The target is cellulose synthase operon protein C from Rhodoplanes serenus, possibly a single domain of it.

Target sequence: MAAEDFGQAIRFNPNDPEAFNNRCFSRAVLEQLDAALSDCNEALRLKPQYPDALDSRGLVHLKLGNADKAIADYDQALRMNPRMASALFGRGKAKLRKGDRSGGNADIDRAKGLDPTVAQEFESYGVR

Starting nanobody, numbered sequentially along the chain: QVQLQESGGGLVQAGGSLRLSCAKSGRTFRVILMGWFRQAPGKEREFVAAIASHRGYTNYADSVKGRFTILRDKGMNTAYLQMNSLEPEDTAVYYCAALLYDILTREQEAFWGQGTQVTVSS

This is the structural model for those sequences.
Amino acid sequence: MAAEDFGQAIRFNPNDPEAFNNRCFSRAVLEQLDAALSDCNEALRLKPQYPDALDSRGLVHLKLGNADKAIADYDQALRMNPRMASALFGRGKAKLRKGDRSGGNADIDRAKGLDPTVAQEFESYGVR
Amino acid sequence: QVQLQESGGGLVQAGGSLRLSCAKSGRTFRVILMGWFRQAPGKEREFVAAIASHRGYTNYADSVKGRFTILRDKGMNTAYLQMNSLEPEDTAVYYCAALLYDILTREQEAFWGQGTQVTVSS
């Protein structure tokens, strides 16, 4: 069965910021990026100081090709949680896509130091 | 090849509890999402619960929130569905499903189990 069919079968009505964030992440890895973005936006409307949702929206923007917006979300997540390996790795990838090789590589190296599996995790999400 | 094997279904009285298990076997894969769906006779398959490997994010259908809990054994690639306060309306075939990443082929693919019957008598 295709991954898209699995994603279409996941249906519920979120009513809190955690449920919106969790669906945002799931939709992002299932390549439902516009719907994921809508969910992450709603999570952050309900809970503006929410590192998990900023990290999730960063991933959505990264996959959409919006490197500047990804960096902004990851920056805000990292101000609240400086040791968030996923946000460091995602910010590093976005920086590389903008041509900032030294900044991008520094973020990636730090992320791998915190979580040695982070690169493989992002590959599984469809980020190379 | 990947196989998903459900267990734990059966007959239970209203208000009772059951715990379903779904074991992933076969090739080594990275688990992205695991979840449970159900289908009652004459109805479409509906979502019950899902859990992501990333940070253990969970989601629940409105009809089961607060009564069901999804868990995942990180080291065993097993998902569990603890079903409490069961009602006759929970009667259905319950299917485990997983979104996996095959490290060798570098592709995502979804897999379904064969289903296990849960019957809740009044």

All structures and effects described here are computed, and none comes from a binding measurement.

The first design combines I32Y in CDR1 with A110L in CDR3 and is expected to be a much weaker binder. In the parent, I32 rests against target V29 and S124, and A110 against target M1. Both replacements add bulk and may crowd the interface, but with no reliable binding pose, the cause stays open.

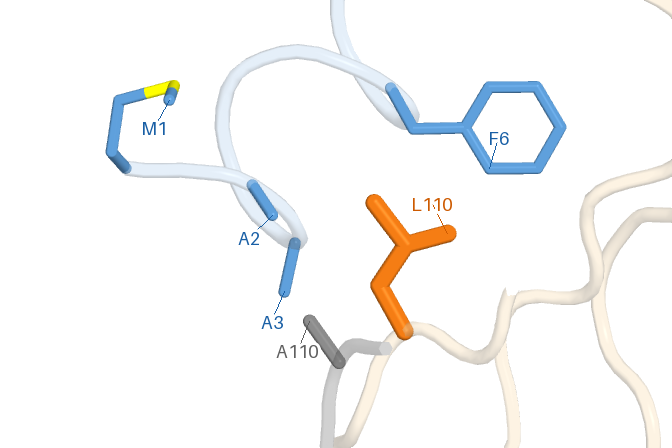
A110L beside target M1, A2, A3 and F6, with the old side chain gray, the new one orange and target residues blue. Dashes in these pictures mark polar contacts in a single prediction; the description keeps to bonds found in a majority of the models.

H54F with R55L, both in CDR2, is predicted to weaken binding sharply. The parent's H54 touches target F25 and hydrogen-bonds to target Y125, while R55 forms a salt bridge with target D52. The variant cannot be placed reliably, but neither hydrophobic replacement could keep those polar bonds.

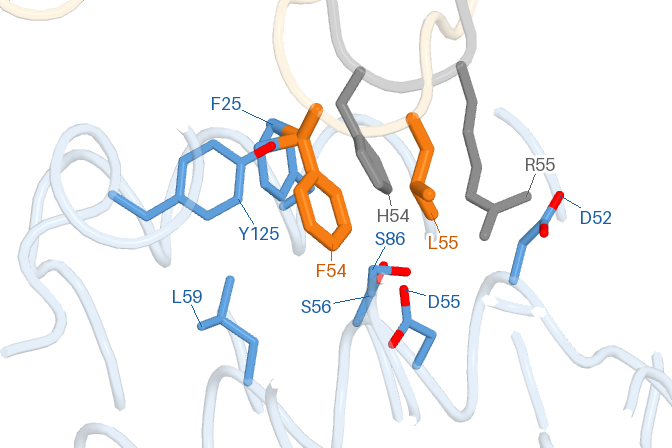
H54F and R55L near target F25, D52, D55 and Y125.

Pairing L33W in CDR1 with Y101V in CDR3 ranks worse. L33 sits among target F6, S26, V29 and L30, whereas tryptophan leaves the last two, reaches target I10, N22 and F25, and hydrogen-bonds to S26. Valine loses Y101's hydrogen bond to target E123 and only grazes target S124. Either change could account for the decline.

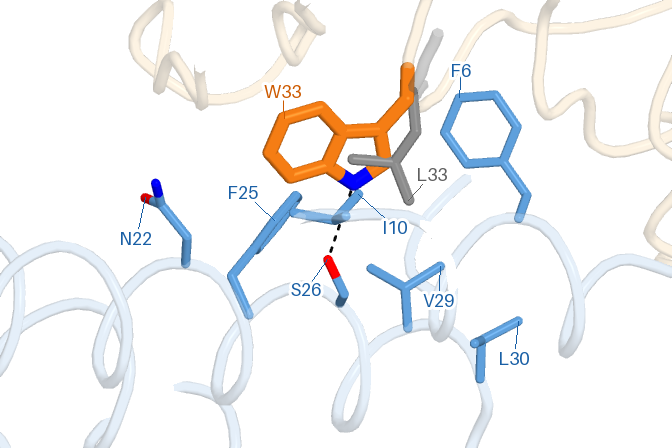
L33W among target F6, I10, N22, F25, S26, V29 and L30.

R55N alone is expected to reduce affinity greatly. No dependable pose emerges, but asparagine is short and neutral and cannot reproduce the salt bridge to target D52. That pairing appears important, and its loss may also explain the result with R55L.

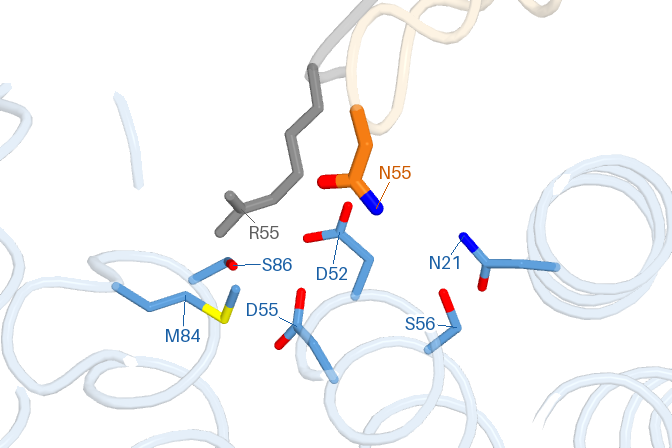
R55N near target D52, D55 and S56.

The CDR3 substitution I103M is predicted to strengthen binding, and this design becomes the parent. Isoleucine brushes target Q120, methionine brushes target E123, and binder L33 loses contact with target L30. These contacts do not explain the gain.

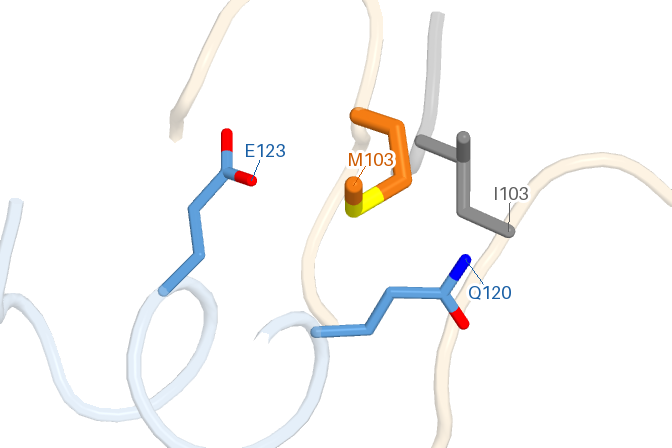
I103M beside target Q120 and E123.

At the same position, M103R is expected to hurt. Arginine turns the faint contact with target E123 into a salt bridge, which looks attractive on paper. At an exposed edge, however, an ion pair may not repay the cost of shedding water and immobilizing a long side chain. M103 stays.

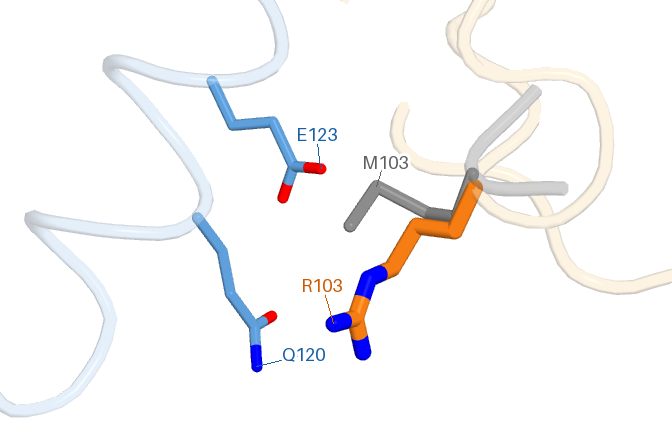
M103R beside target Q120 and E123.

V31T in CDR1 with A110V ranks about level with the parent, which is retained. Neither residue at 31 touches the target consistently. V110 meets target A2 and A3 in place of alanine's contact and backbone hydrogen bond with target M1. Binder L33 gains hydrophobic contacts while H54 loses its bond to target Y125, so gains and losses may cancel.

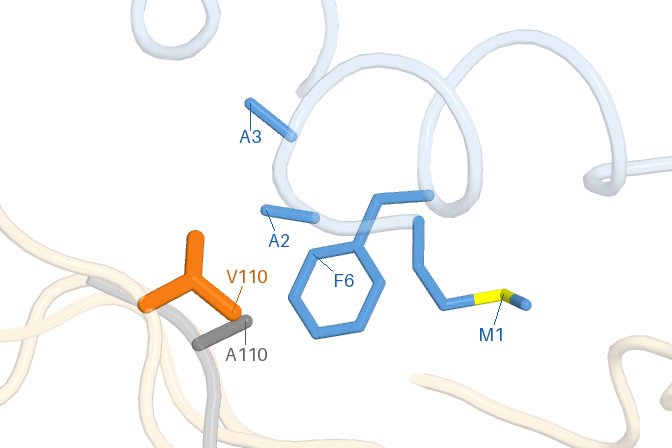
A110V beside target M1, A2, A3 and F6.

R106K in CDR3 is expected to leave affinity essentially unchanged and is not carried forward. Arginine only skims target E123, whereas lysine forms a salt bridge with it. As at position 103, a new ion pair with this glutamate brings no predicted benefit.

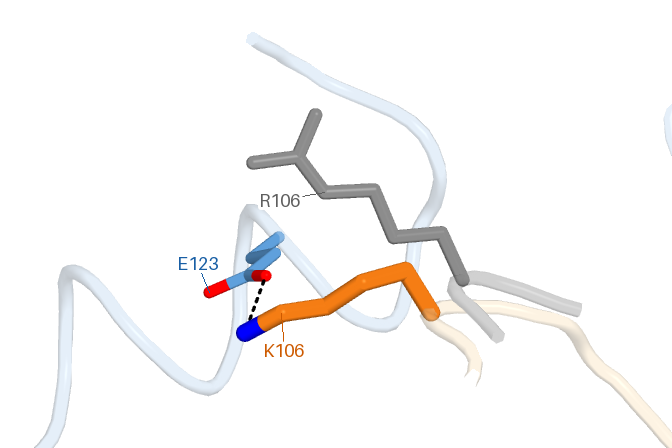
R106K beside target E123.

The design with L99Y and Q108R, both in CDR3, is expected to be a stronger binder and takes over as parent. Y99 keeps leucine's contacts with target A3 and L30, gives up target F6, and hydrogen-bonds to the backbone of target V29. Q108 bonded to the target backbone at V29 and S124. R108 does so at V29 and Y125 and adds a salt bridge to target E31, despite the like charge of target K63 nearby. Both substitutions plausibly contribute.

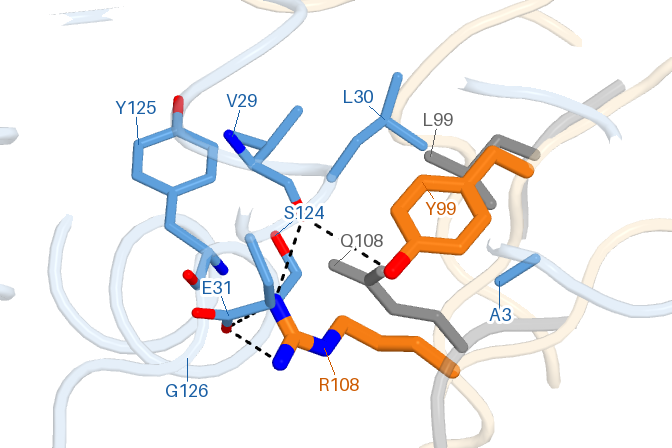
Q108R and L99Y near target A3, V29, L30, E31, S124 and Y125.

In CDR2, Y57N is predicted to weaken binding. The tyrosine lies across target N21, N22, F25 and D52, while asparagine reaches only N22. Binder R55 picks up bonds to target D55 and S86, but these apparently do not replace the broad surface of the ring.

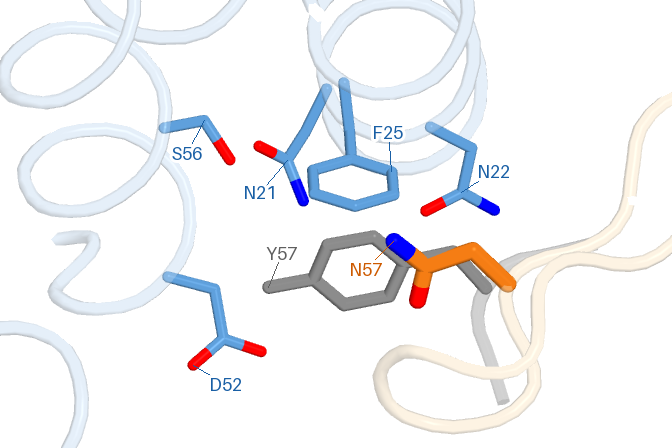
Y57N near target N21, N22, F25 and D52.

G35S in CDR1 together with A110V is expected to enhance affinity, and both are carried forward. Glycine makes no consistent contact, whereas serine lightly touches target F6. Position 110 lies against that ring before and after, and binder Y99 gains contact with target V29, although L33 and H54 lose some of their own. A snugger fit around F6 is possible. A110V appeared earlier with no net effect, but its partner and parent differed, so the credit cannot be assigned.

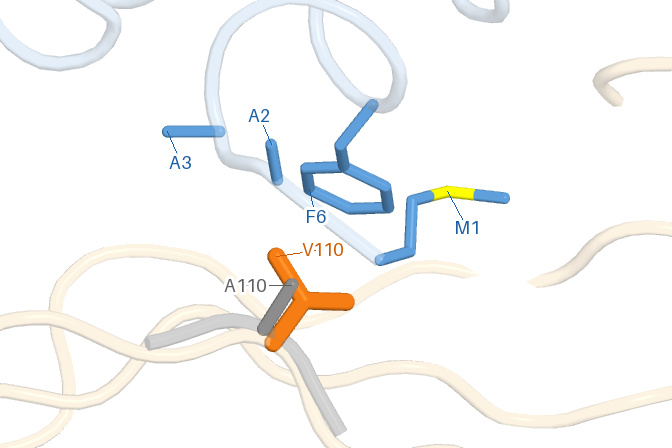
A110V next to target M1, A2, A3 and F6.

L33G ranks far worse. Leucine rests on target S26 in this parent, and glycine leaves only a faint contact with target F6. The whole pose shifts, with binder I32 moving from target V29 to F6 and framework F37 losing target F6 and A9. The leucine probably fills space that keeps its neighbors seated, and glycine may also loosen the loop.

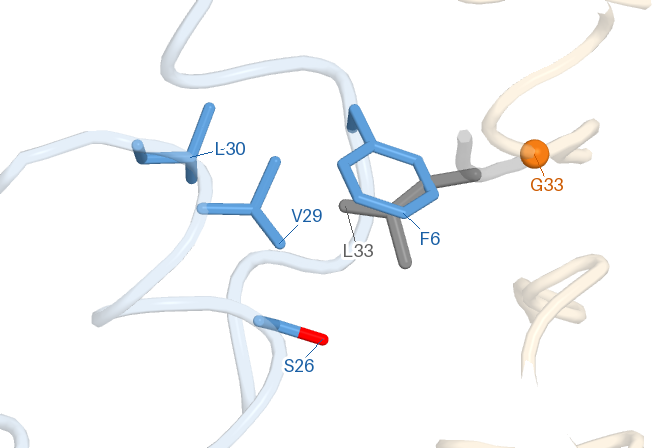
L33G near target F6, S26, V29 and L30.

Affinity is expected to fall steeply with V110K. Valine sits against target F6, but lysine leaves the ring and just reaches target M1. Farther away, binder F47 and N59 lose target F12. A long, charged side chain seems poorly suited to this hydrophobic spot.

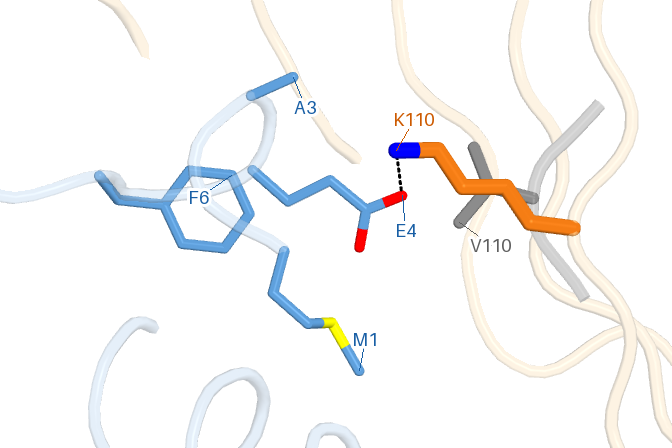
V110K beside target M1, A3, E4 and F6.

N59R in CDR2 combined with R108S is expected to hurt badly. The parent's N59 fits against target F12, N22 and R23 and hydrogen-bonds to the target backbone at A19 and R23. Arginine could be too large there and be repelled by R23, while serine at 108 cannot form the salt bridge to target E31. Without a trustworthy pose, both explanations remain conjecture.

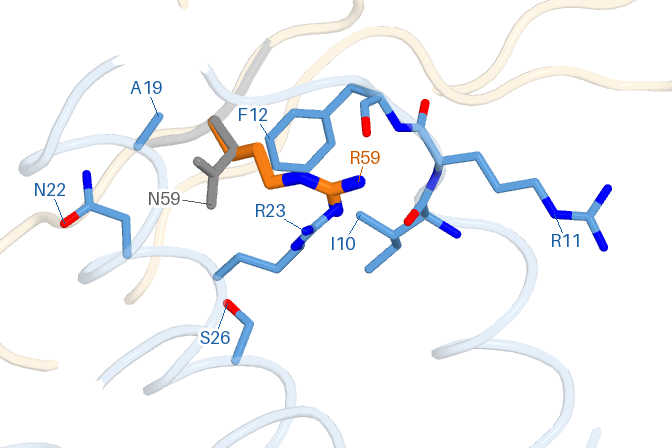
N59R, laid onto the parent's pose, near target F12, A19, N22 and R23.

Y57T with R106D is predicted to give a much weaker binder. Like asparagine before it, T57 retains only target N22 from the tyrosine's contacts. D106 replaces a like-charge encounter with target R128 by a salt bridge, while binder F47 and N59 lose target F12. The missing ring is a likely contributor, though the aspartate's own effect is not isolated.

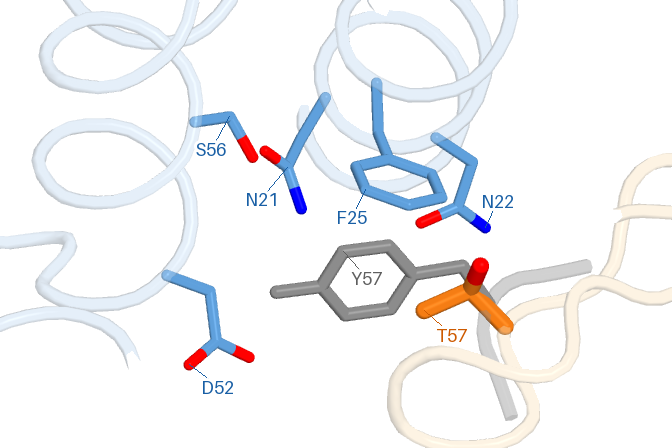
Y57T near target N21, N22, F25 and D52.

Restoring glutamine with R108Q ranks far worse. It bonds to the backbone of target S124, but arginine's salt bridge to target E31 and its backbone bonds at target V29 and Y125 are gone. Binder F47 and N59 again lose target F12. This single substitution shows that the parent's predicted binding depends on R108, probably through both its reach and its charge.

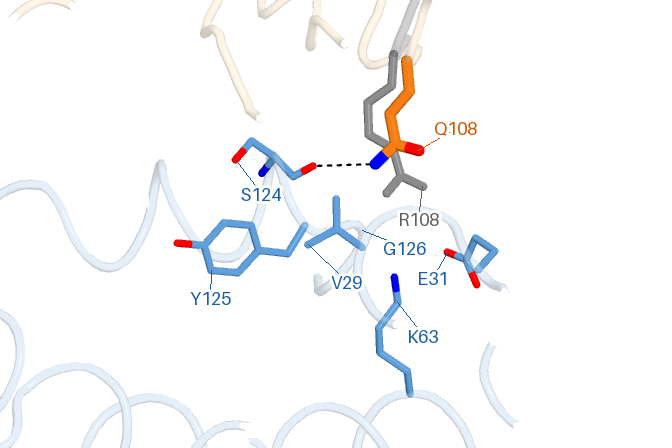
R108Q near target V29, E31, K63, S124 and Y125.

The best design overall carries G35S, L99Y, I103M, Q108R and A110V. It has a confidently modelled interface and is expected to be a much stronger binder than the starting nanobody.

Final sequence: QVQLQESGGGLVQAGGSLRLSCAKSGRTFRVILMSWFRQAPGKEREFVAAIASHRGYTNYADSVKGRFTILRDKGMNTAYLQMNSLEPEDTAVYYCAAYLYDMLTREREVFWGQGTQVTVSS

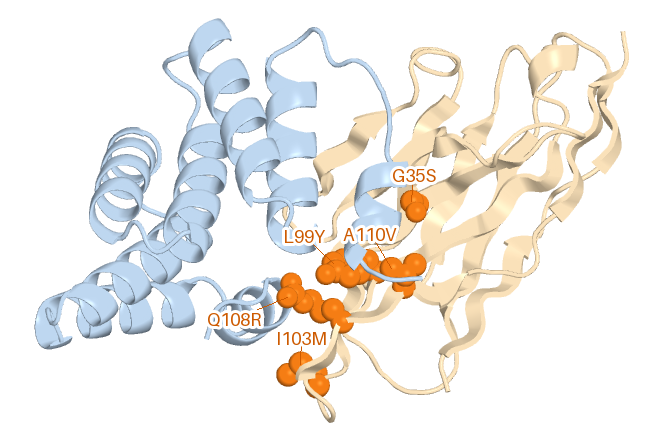
The final complex, with the target pale blue, the binder pale orange and the side chains that differ from the start as orange spheres.

The predictions favor a binder that covers this target's hydrophobic surface and anchors it with well-placed polar bonds. Binder F37, A97, V110 and W112 gather around target F6, F47 covers target I10 and F12, and Y99 spans target A3, V29 and L30. Position 110 suits a compact nonpolar residue, position 33 a space-filling one such as leucine, and position 57 an aromatic ring lying across target N22 and F25. Methionine, which lies against target Q120 in the final model, is the preferred residue of those tried at 103.

The best-supported charged anchors are binder R55, facing target D52, and R108, facing target E31 and nearby backbone. Binder H54, N59 and Y101 also supply hydrogen bonds, though they were changed only alongside other residues.

The predictions argue against neutralizing either arginine anchor, shrinking the side chains at 33 or 57, or putting lysine at 110. They also give no reason to add salt bridges for their own sake, since none of the designs with a new one to target E123 or R128 ranks above its parent.